# Side-chain replacements in a minibinder against a MarR family regulator

The target is a MarR family transcriptional regulator from Gammaproteobacteria.

Target sequence: MLDLKNTTTQQTAMEAFFFGYQAFTAKADEMLARRGLSRVHHRILFFIAKYPGLSMKELLGYLGVSKQALNTPLRQLLEMNLVQSLAAEDDKRKRLLGFTAEGAKLEQALRREQAKLLQRAFSEAGETAVSGWLQVNQTLHNSASEG

Starting minibinder: MSLREQIAEAIRDFRRSDARYIRRFDDLSRRIIAAIRAGNKREARRLDFEQDMLEFRNAAILRRFKRRIRRLFFLAYGIEDVDPNDVLD

In silico complex, binder last:
Amino acid sequence: MLDLKNTTTQQTAMEAFFFGYQAFTAKADEMLARRGLSRVHHRILFFIAKYPGLSMKELLGYLGVSKQALNTPLRQLLEMNLVQSLAAEDDKRKRLLGFTAEGAKLEQALRREQAKLLQRAFSEAGETAVSGWLQVNQTLHNSASEG
Amino acid sequence: MSLREQIAEAIRDFRRSDARYIRRFDDLSRRIIAAIRAGNKREARRLDFEQDMLEFRNAAILRRFKRRIRRLFFLAYGIEDVDPNDVLD
Repeated sequence: MLDLKNTTTQQTAMEAFFFGYQAFTAKADEMLARRGLSRVHHRILFFIAKYPGLSMKELLGYLGVSKQALNTPLRQLLEMNLVQSLAAEDDKRKRLLGFTAEGAKLEQALRREQAKLLQRAFSEAGETAVSGWLQVNQTLHNSASEG
Repeated sequence: MSLREQIAEAIRDFRRSDARYIRRFDDLSRRIIAAIRAGNKREARRLDFEQDMLEFRNAAILRRFKRRIRRLFFLAYGIEDVDPNDVLD
């Protein structure tokens, strides 16, 4: 049984979060870097995939950045024909974000590579470890959302 | 200092901070991409961590600015639902 109050156990867990996340994102980062894209672009693609018809205001809220901070990475995705911006039917001044065919292909490829990594890690670690990992992460998420 | 002057000060302070953030974020992004392309995984990881820390600090700054602007606009003009992003334009 691990001693949850042991500082060595806590230090090991902190390193596991740090290095595990880096391993999790490594392949996606390489795929994005080939196109001159980075983590902020991946986040934009993620939220567009999660919320079809996402507005600019909603995207800013999810990213937690200013409009100025979003301008350049969003423009890059538009210019590369990965994302498109359309006027809302009920308000021509409201911009809705969606994928192009090429953007959808890229997001799906990124998702597939991360899913492959998770499947391999889950298979090696086993169901009990995965359940514990999910429970710990959900607990951390709940604490941050409440505070 | 008047409420209108406090609003102007808050906007100036945030614009300055946000411009610094954007420059540093973009610089780190370019260096991360370069490190990945060069196969320098250690450097890419180091820069990624620096960018994470920059983002965490910036998120707190943006939240404080939003709270301050909403309070000041309510006190100055009776407006309850001002959008801080509209104020920055």

All structures and binding effects described here were computed, and none was measured.

## Step 1: R45N

With the starting design as the reference, R45N in binder helix 2 was predicted to be neutral. Arg45 had packed against target Gln22 and hydrogen-bonded to it through its own backbone. Asn45 kept only the packing, and the salt bridge from binder Asp52 to target Arg39 also disappeared. Neither link seemed essential, and the reference stayed unchanged.

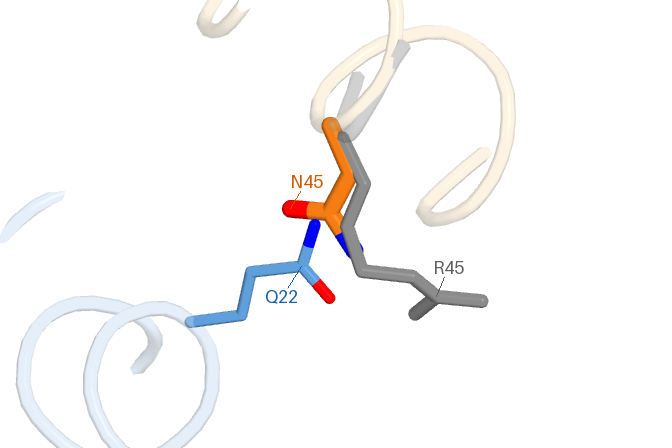
R45N beside target Gln22, with the old side chain in gray, the new one in orange and the target in blue. Each close-up shows one of several predicted models, with close polar atoms joined by dashes; some don't hold up in repeat predictions, and the text doesn't count them.

## Step 2: I36F

I36F, in helix 1, ranked lower than the reference and was discarded. Phenylalanine lay against the same target residues as isoleucine, Asp29, Glu30 and Ala33, and binder Gln51 even gained a hydrogen bond to target Arg39. The contacts did not explain the decline, though a rigid ring may have fitted this surface less well than a compact, branched side chain.

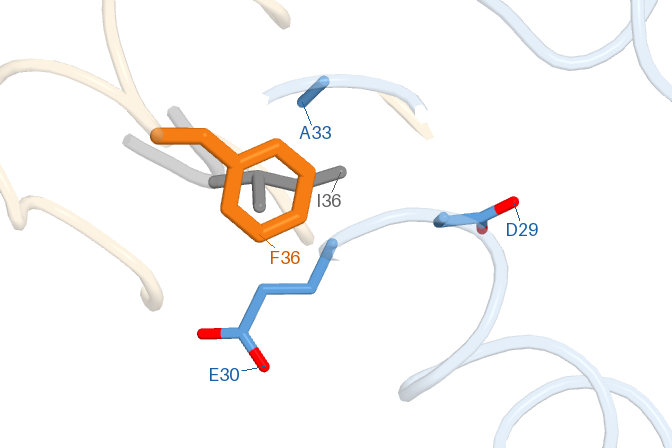
I36F with target Asp29, Glu30 and Ala33.

## Step 3: Q51H

Predicted binding was weaker with Q51H, in helix 2. Gln51 had only grazed target Arg39, whereas histidine packed against it. Elsewhere, binder Arg45 lost its backbone hydrogen bond and binder Asp89 lost its salt bridge to target Lys67. The ring may have shifted the binder slightly, and Gln51 was retained.

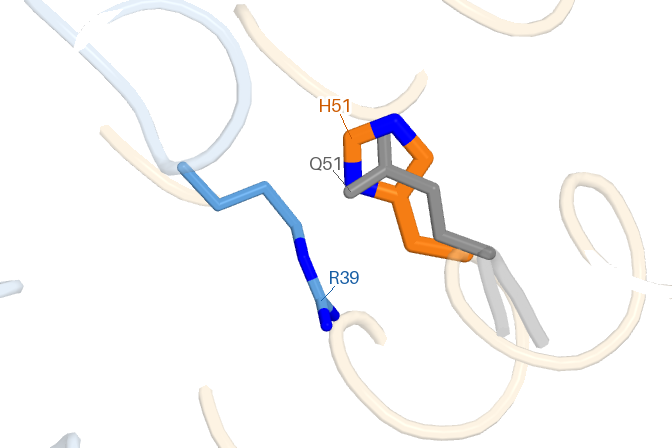
Q51H with target Arg39.

## Step 4: Y21D

Y21D, in helix 1, scored level with the reference and was not adopted. The tyrosine had merely brushed target Val65 and Ala69, and aspartate made no lasting contact, so there was probably little to lose. The backbone hydrogen bond of binder Arg45 vanished again, this time without apparent cost.

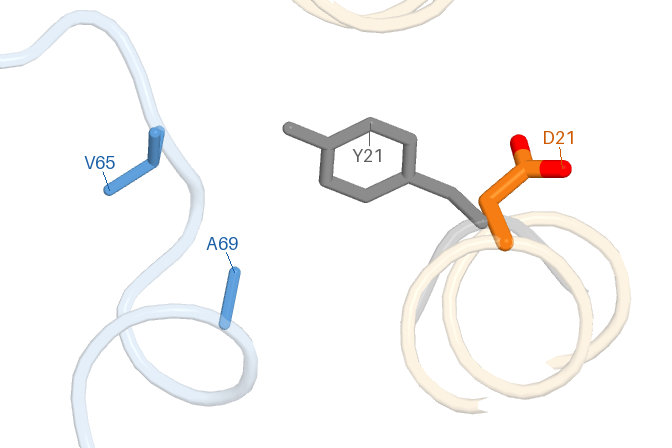
Y21D with target Val65 and Ala69.

## Step 5: D52E

Lengthening an acidic side chain in helix 2 with D52E left predicted binding about the same. Asp52 had formed a salt bridge with target Arg39, while glutamate only skimmed that residue and target Tyr21. The bridge may have been redundant, since binder Asp48 and Glu55 also paired with Arg39. Asp52 stayed.

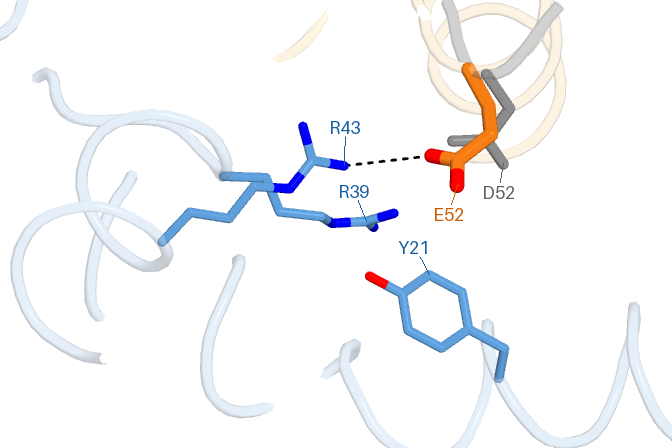
D52E with target Tyr21, Arg39 and Arg43.

## Step 6: I33H and I36M

Together, I33H and I36M in helix 1 were predicted to be strongly deleterious, and both were dropped. His33 still covered target Ala33, Gly36 and Leu37 and added a hydrogen bond to the Leu37 backbone. Met36 kept the contacts with target Asp29, Glu30 and Ala33, but binder Arg37 lost its hydrogen bond to the Ala33 backbone.

A polar ring and a flexible chain may have matched this patch less closely than two isoleucines. The loss could not be assigned to either replacement alone.

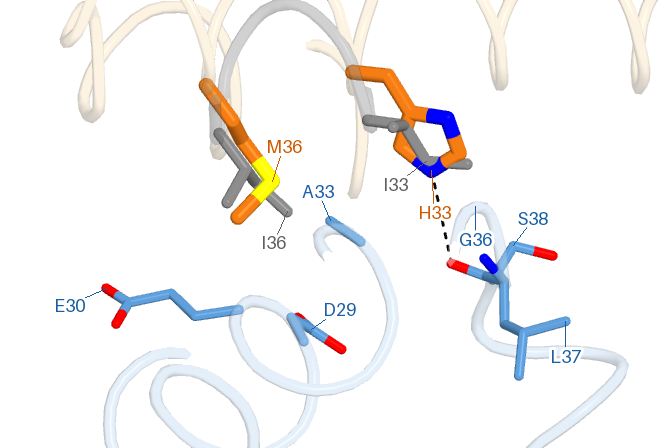
I33H and I36M with target Asp29, Glu30, Ala33, Gly36, Leu37 and Ser38.

## Step 7: R37K and L62P

The combination of R37K in helix 1 and L62P in helix 2 ranked alongside the reference. Lysine gave up the arginine's hydrogen bond to the backbone of target Ala33. Proline barely reached target Gly64, where leucine had packed on both Gly64 and Val65. Although proline also tends to disrupt helices, no penalty emerged, suggesting that the original contacts contributed modestly. Neither replacement was kept.

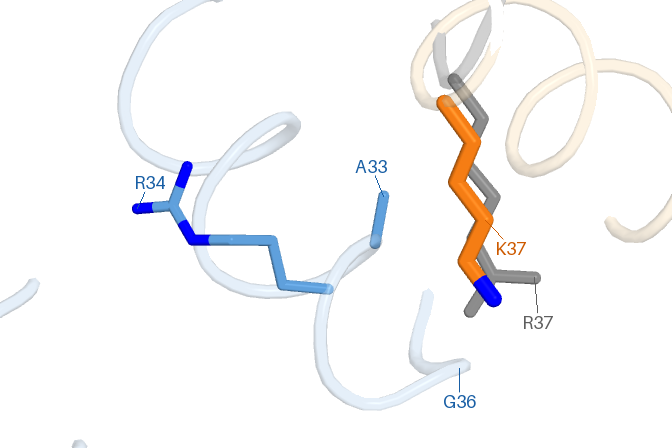
R37K with target Ala33, Arg34 and Gly36.

## Step 8: D18M

D18M, in helix 1, was expected to hurt binding. Asp18 had hydrogen-bonded to Ser66 in a target loop. Methionine, a poor partner for a hydroxyl group, rested against target Gln68 instead, and binder Arg45 lost its backbone hydrogen bond. The new packing apparently did not make up for the bond to Ser66, and Asp18 remained.

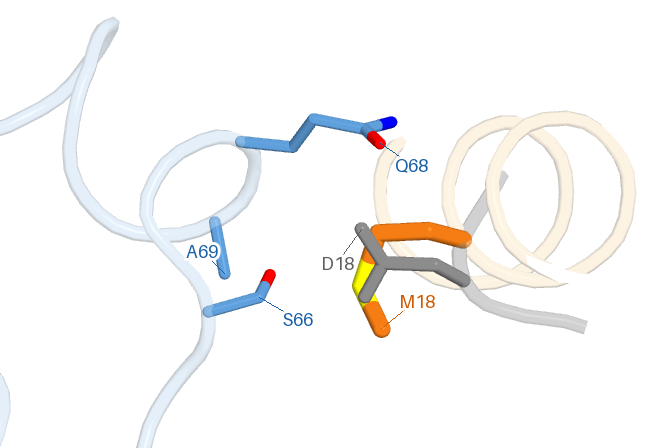
D18M with target Ser66, Gln68 and Ala69.

## Step 9: L88S

L88S, in helix 3, made no appreciable difference to predicted binding and was set aside. Leucine and serine both sat at the edge of the interface, scarcely meeting target Gln68. Binder Asn85 lost its hydrogen bond to the backbone of target Lys67, which also appeared dispensable.

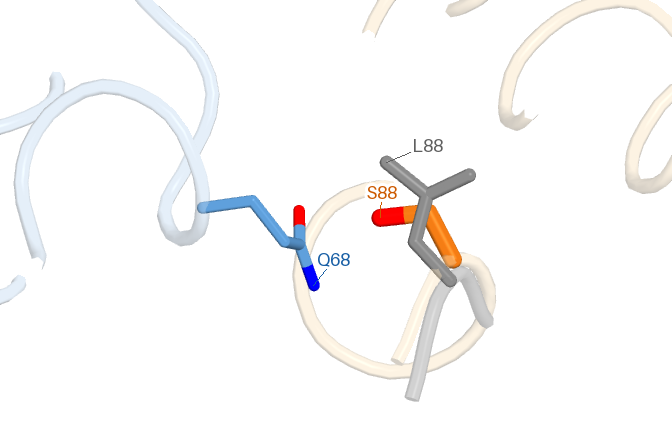
L88S with target Gln68.

## Step 10: D48N

Removing a charge from helix 2 with D48N was predicted to be neutral. Asp48 had held target Arg39 through a salt bridge and a backbone hydrogen bond, whereas the similarly sized asparagine simply packed against it. The Arg45 backbone bond on the binder was lost as well. As in step 5, an individual bridge to Arg39 seemed expendable. The reference did not change.

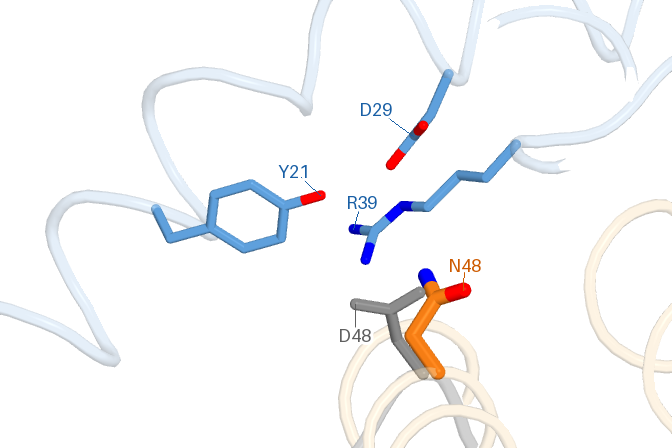
D48N with target Tyr21, Asp29 and Arg39.

## Step 11: D18A

D18A scored below the reference and was rejected. Alanine lost the hydrogen bond to target Ser66 and made no stable contact of its own. Binder Tyr21 and Leu88 gained packing on target Ala69 and Gln68, respectively, while binder Phe49 left target Phe18 and Arg45 lost its backbone bond. Both a long and a short nonpolar side chain had now fared worse at position 18, pointing to the missing Ser66 bond as a shared cause.

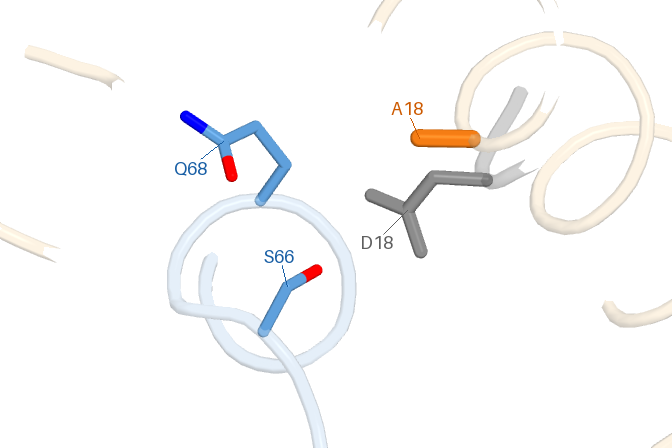
D18A with target Ser66 and Gln68.

## Step 12: D48N and L62F

Predicted binding was stronger with D48N and L62F together, and this design became the reference. Asn48 behaved as before, packing on target Arg39. Phe62 extended the leucine's footprint from target Gly64 and Val65 to Ser66, and binder Asn85 also settled against Ser66.

Because D48N alone had been neutral, Phe62 was the likely source of the gain, although it was never tested without Asn48. A broad, flat ring could cover the backbone left accessible at a glycine-containing loop.

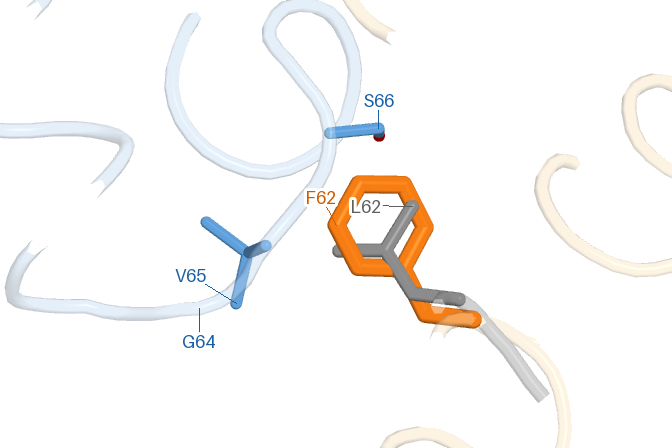
L62F with target Gly64, Val65 and Ser66.

## Step 13: E55D and D89T

E55D in helix 2, combined with D89T at the C terminus, ranked about equal to the new reference. The shorter Asp55 preserved the salt bridge to target Arg43, while Thr89 lost the one to target Lys67. Binder Asn48 gained a hydrogen bond to target Asp29, and binder Ile33 slipped off target Leu37. Either acid seemed able to serve at position 55, but the pair was not carried forward.

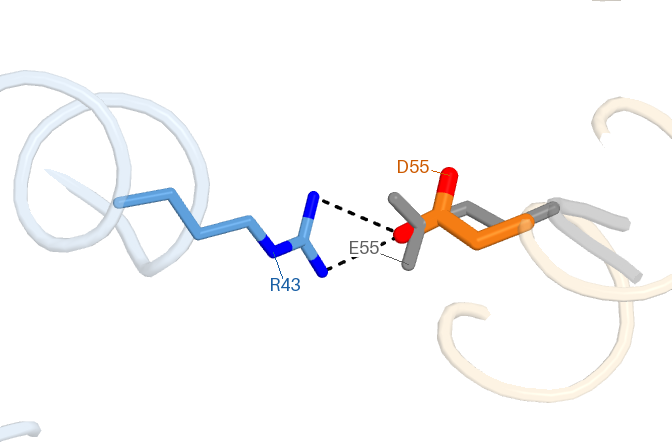
E55D with target Arg43.

## Step 14: D86E

No real change in predicted binding followed D86E, in helix 3. Aspartate had made only glancing contact with target Lys57, and glutamate made no persistent contact at all. Extra length did not turn nearby opposite charges into a salt bridge, and Asp86 was retained.

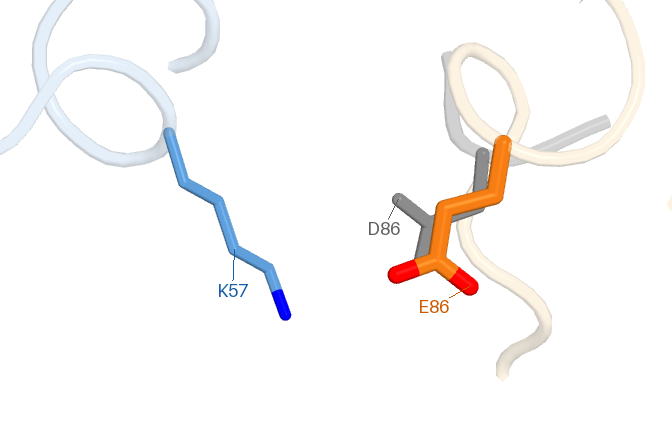
D86E with target Lys57.

## Step 15: D18H and E55T

The design carrying D18H and E55T scored far below the reference and was discarded. His18 packed on target Gln68 and Ala69 instead of bonding to Ser66. Thr55 rested on target Val40 and exchanged the Arg43 salt bridge for a hydrogen bond. Binder Asn48 and Asp52 gained contacts, but binder Ile22 lost target Gln68 and Ala69, and Ile33 lost target Ala33.

Histidine may have displaced Ile22, which lay one helical turn away. The result agreed with the earlier losses at position 18, though the two replacements' shares could not be separated.

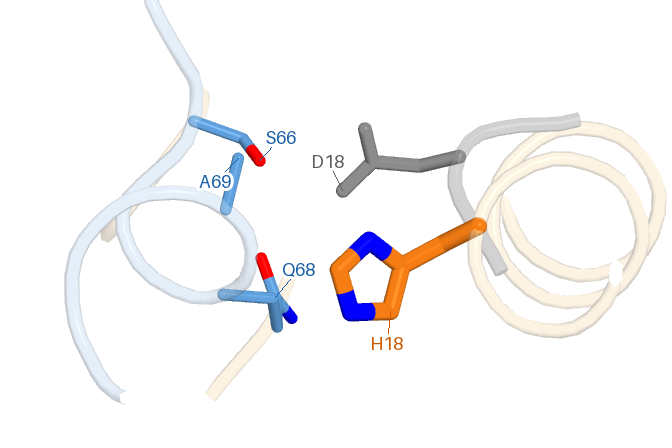
D18H with target Ser66, Gln68 and Ala69.

## Step 16: S29D

S29D, in helix 1, was predicted to be beneficial and was carried into the reference. Ser29 had hardly reached target Ser38, whereas aspartate formed a hydrogen bond with it. Binder Ile33 added packing on Ser38, and binder Arg37 packed on target Ala33 and gained a hydrogen bond to the Arg34 backbone. The longer side chain, a good hydrogen-bond acceptor, probably helped seat this end of the helix.

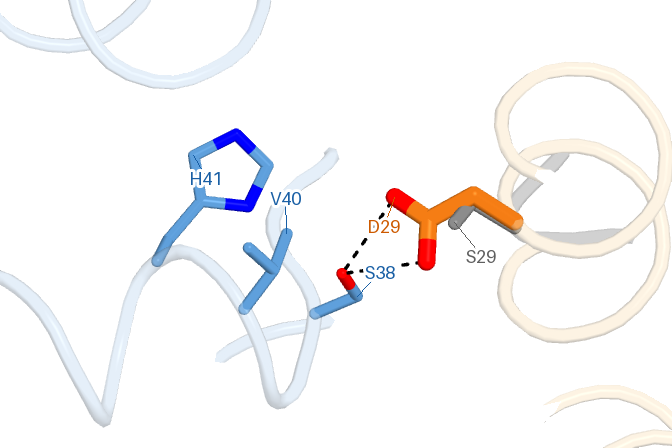
S29D with target Ser38, Val40 and His41.

## Step 17: D89G

D89G was expected neither to help nor to hurt, and it was not adopted. Glycine lost the salt bridge to target Lys67 and only brushed Lys67 and Gln68. As step 13 had suggested, this terminal ion pair seemed to add little, perhaps because chain ends tend to be mobile and exposed to water.

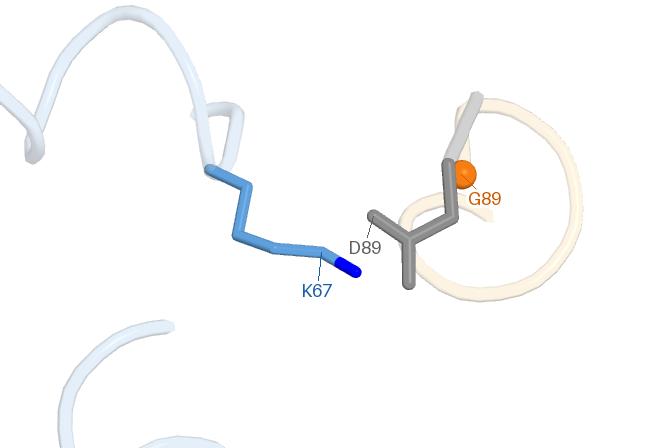
D89G with target Lys67.

## The resulting design

The best design combined S29D, D48N and L62F. It ranked far higher than the starting minibinder, and its interface was predicted with confidence.

Final sequence: MSLREQIAEAIRDFRRSDARYIRRFDDLDRRIIAAIRAGNKREARRLNFEQDMLEFRNAAIFRRFKRRIRRLFFLAYGIEDVDPNDVLD

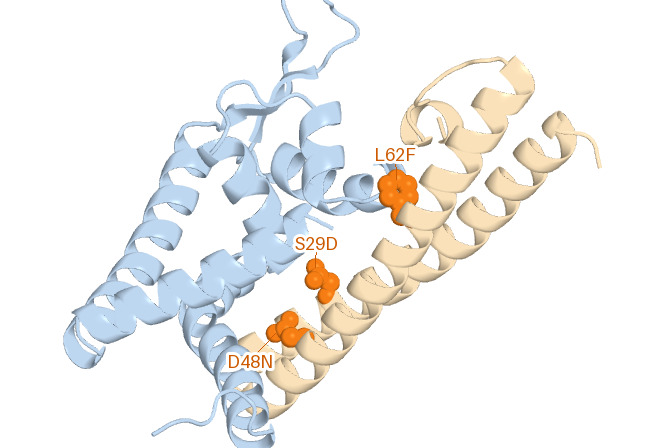
The final complex, with the target in pale blue, the binder in pale orange and the side chains that differ from the start as orange spheres.

## What this target wants from a binder

The predictions favored aspartates at binder positions 18 and 29, hydrogen-bonded to target Ser66 and Ser38, and a broad aromatic side chain at 62, spanning target Gly64 to Ser66. They also favored branched hydrophobic residues at 33 and 36, although position 33 was never varied alone. An acid at 55 maintained the bridge to target Arg43, but its importance was not isolated. Binder Phe14, Ile22 and Phe25 supplied further packing and were never replaced.

The predictions argued against nonpolar residues at 18, rings at 36 or 51, and the pairs I33H with I36M and D18H with E55T. Binder positions 21, 45, 86 and 88 tolerated the replacements tried, and the salt bridges from 48, 52 and 89 could each be given up. Overall, the modelled interface appeared to depend more on close fit and two well-placed hydrogen bonds to serines than on additional charge pairs.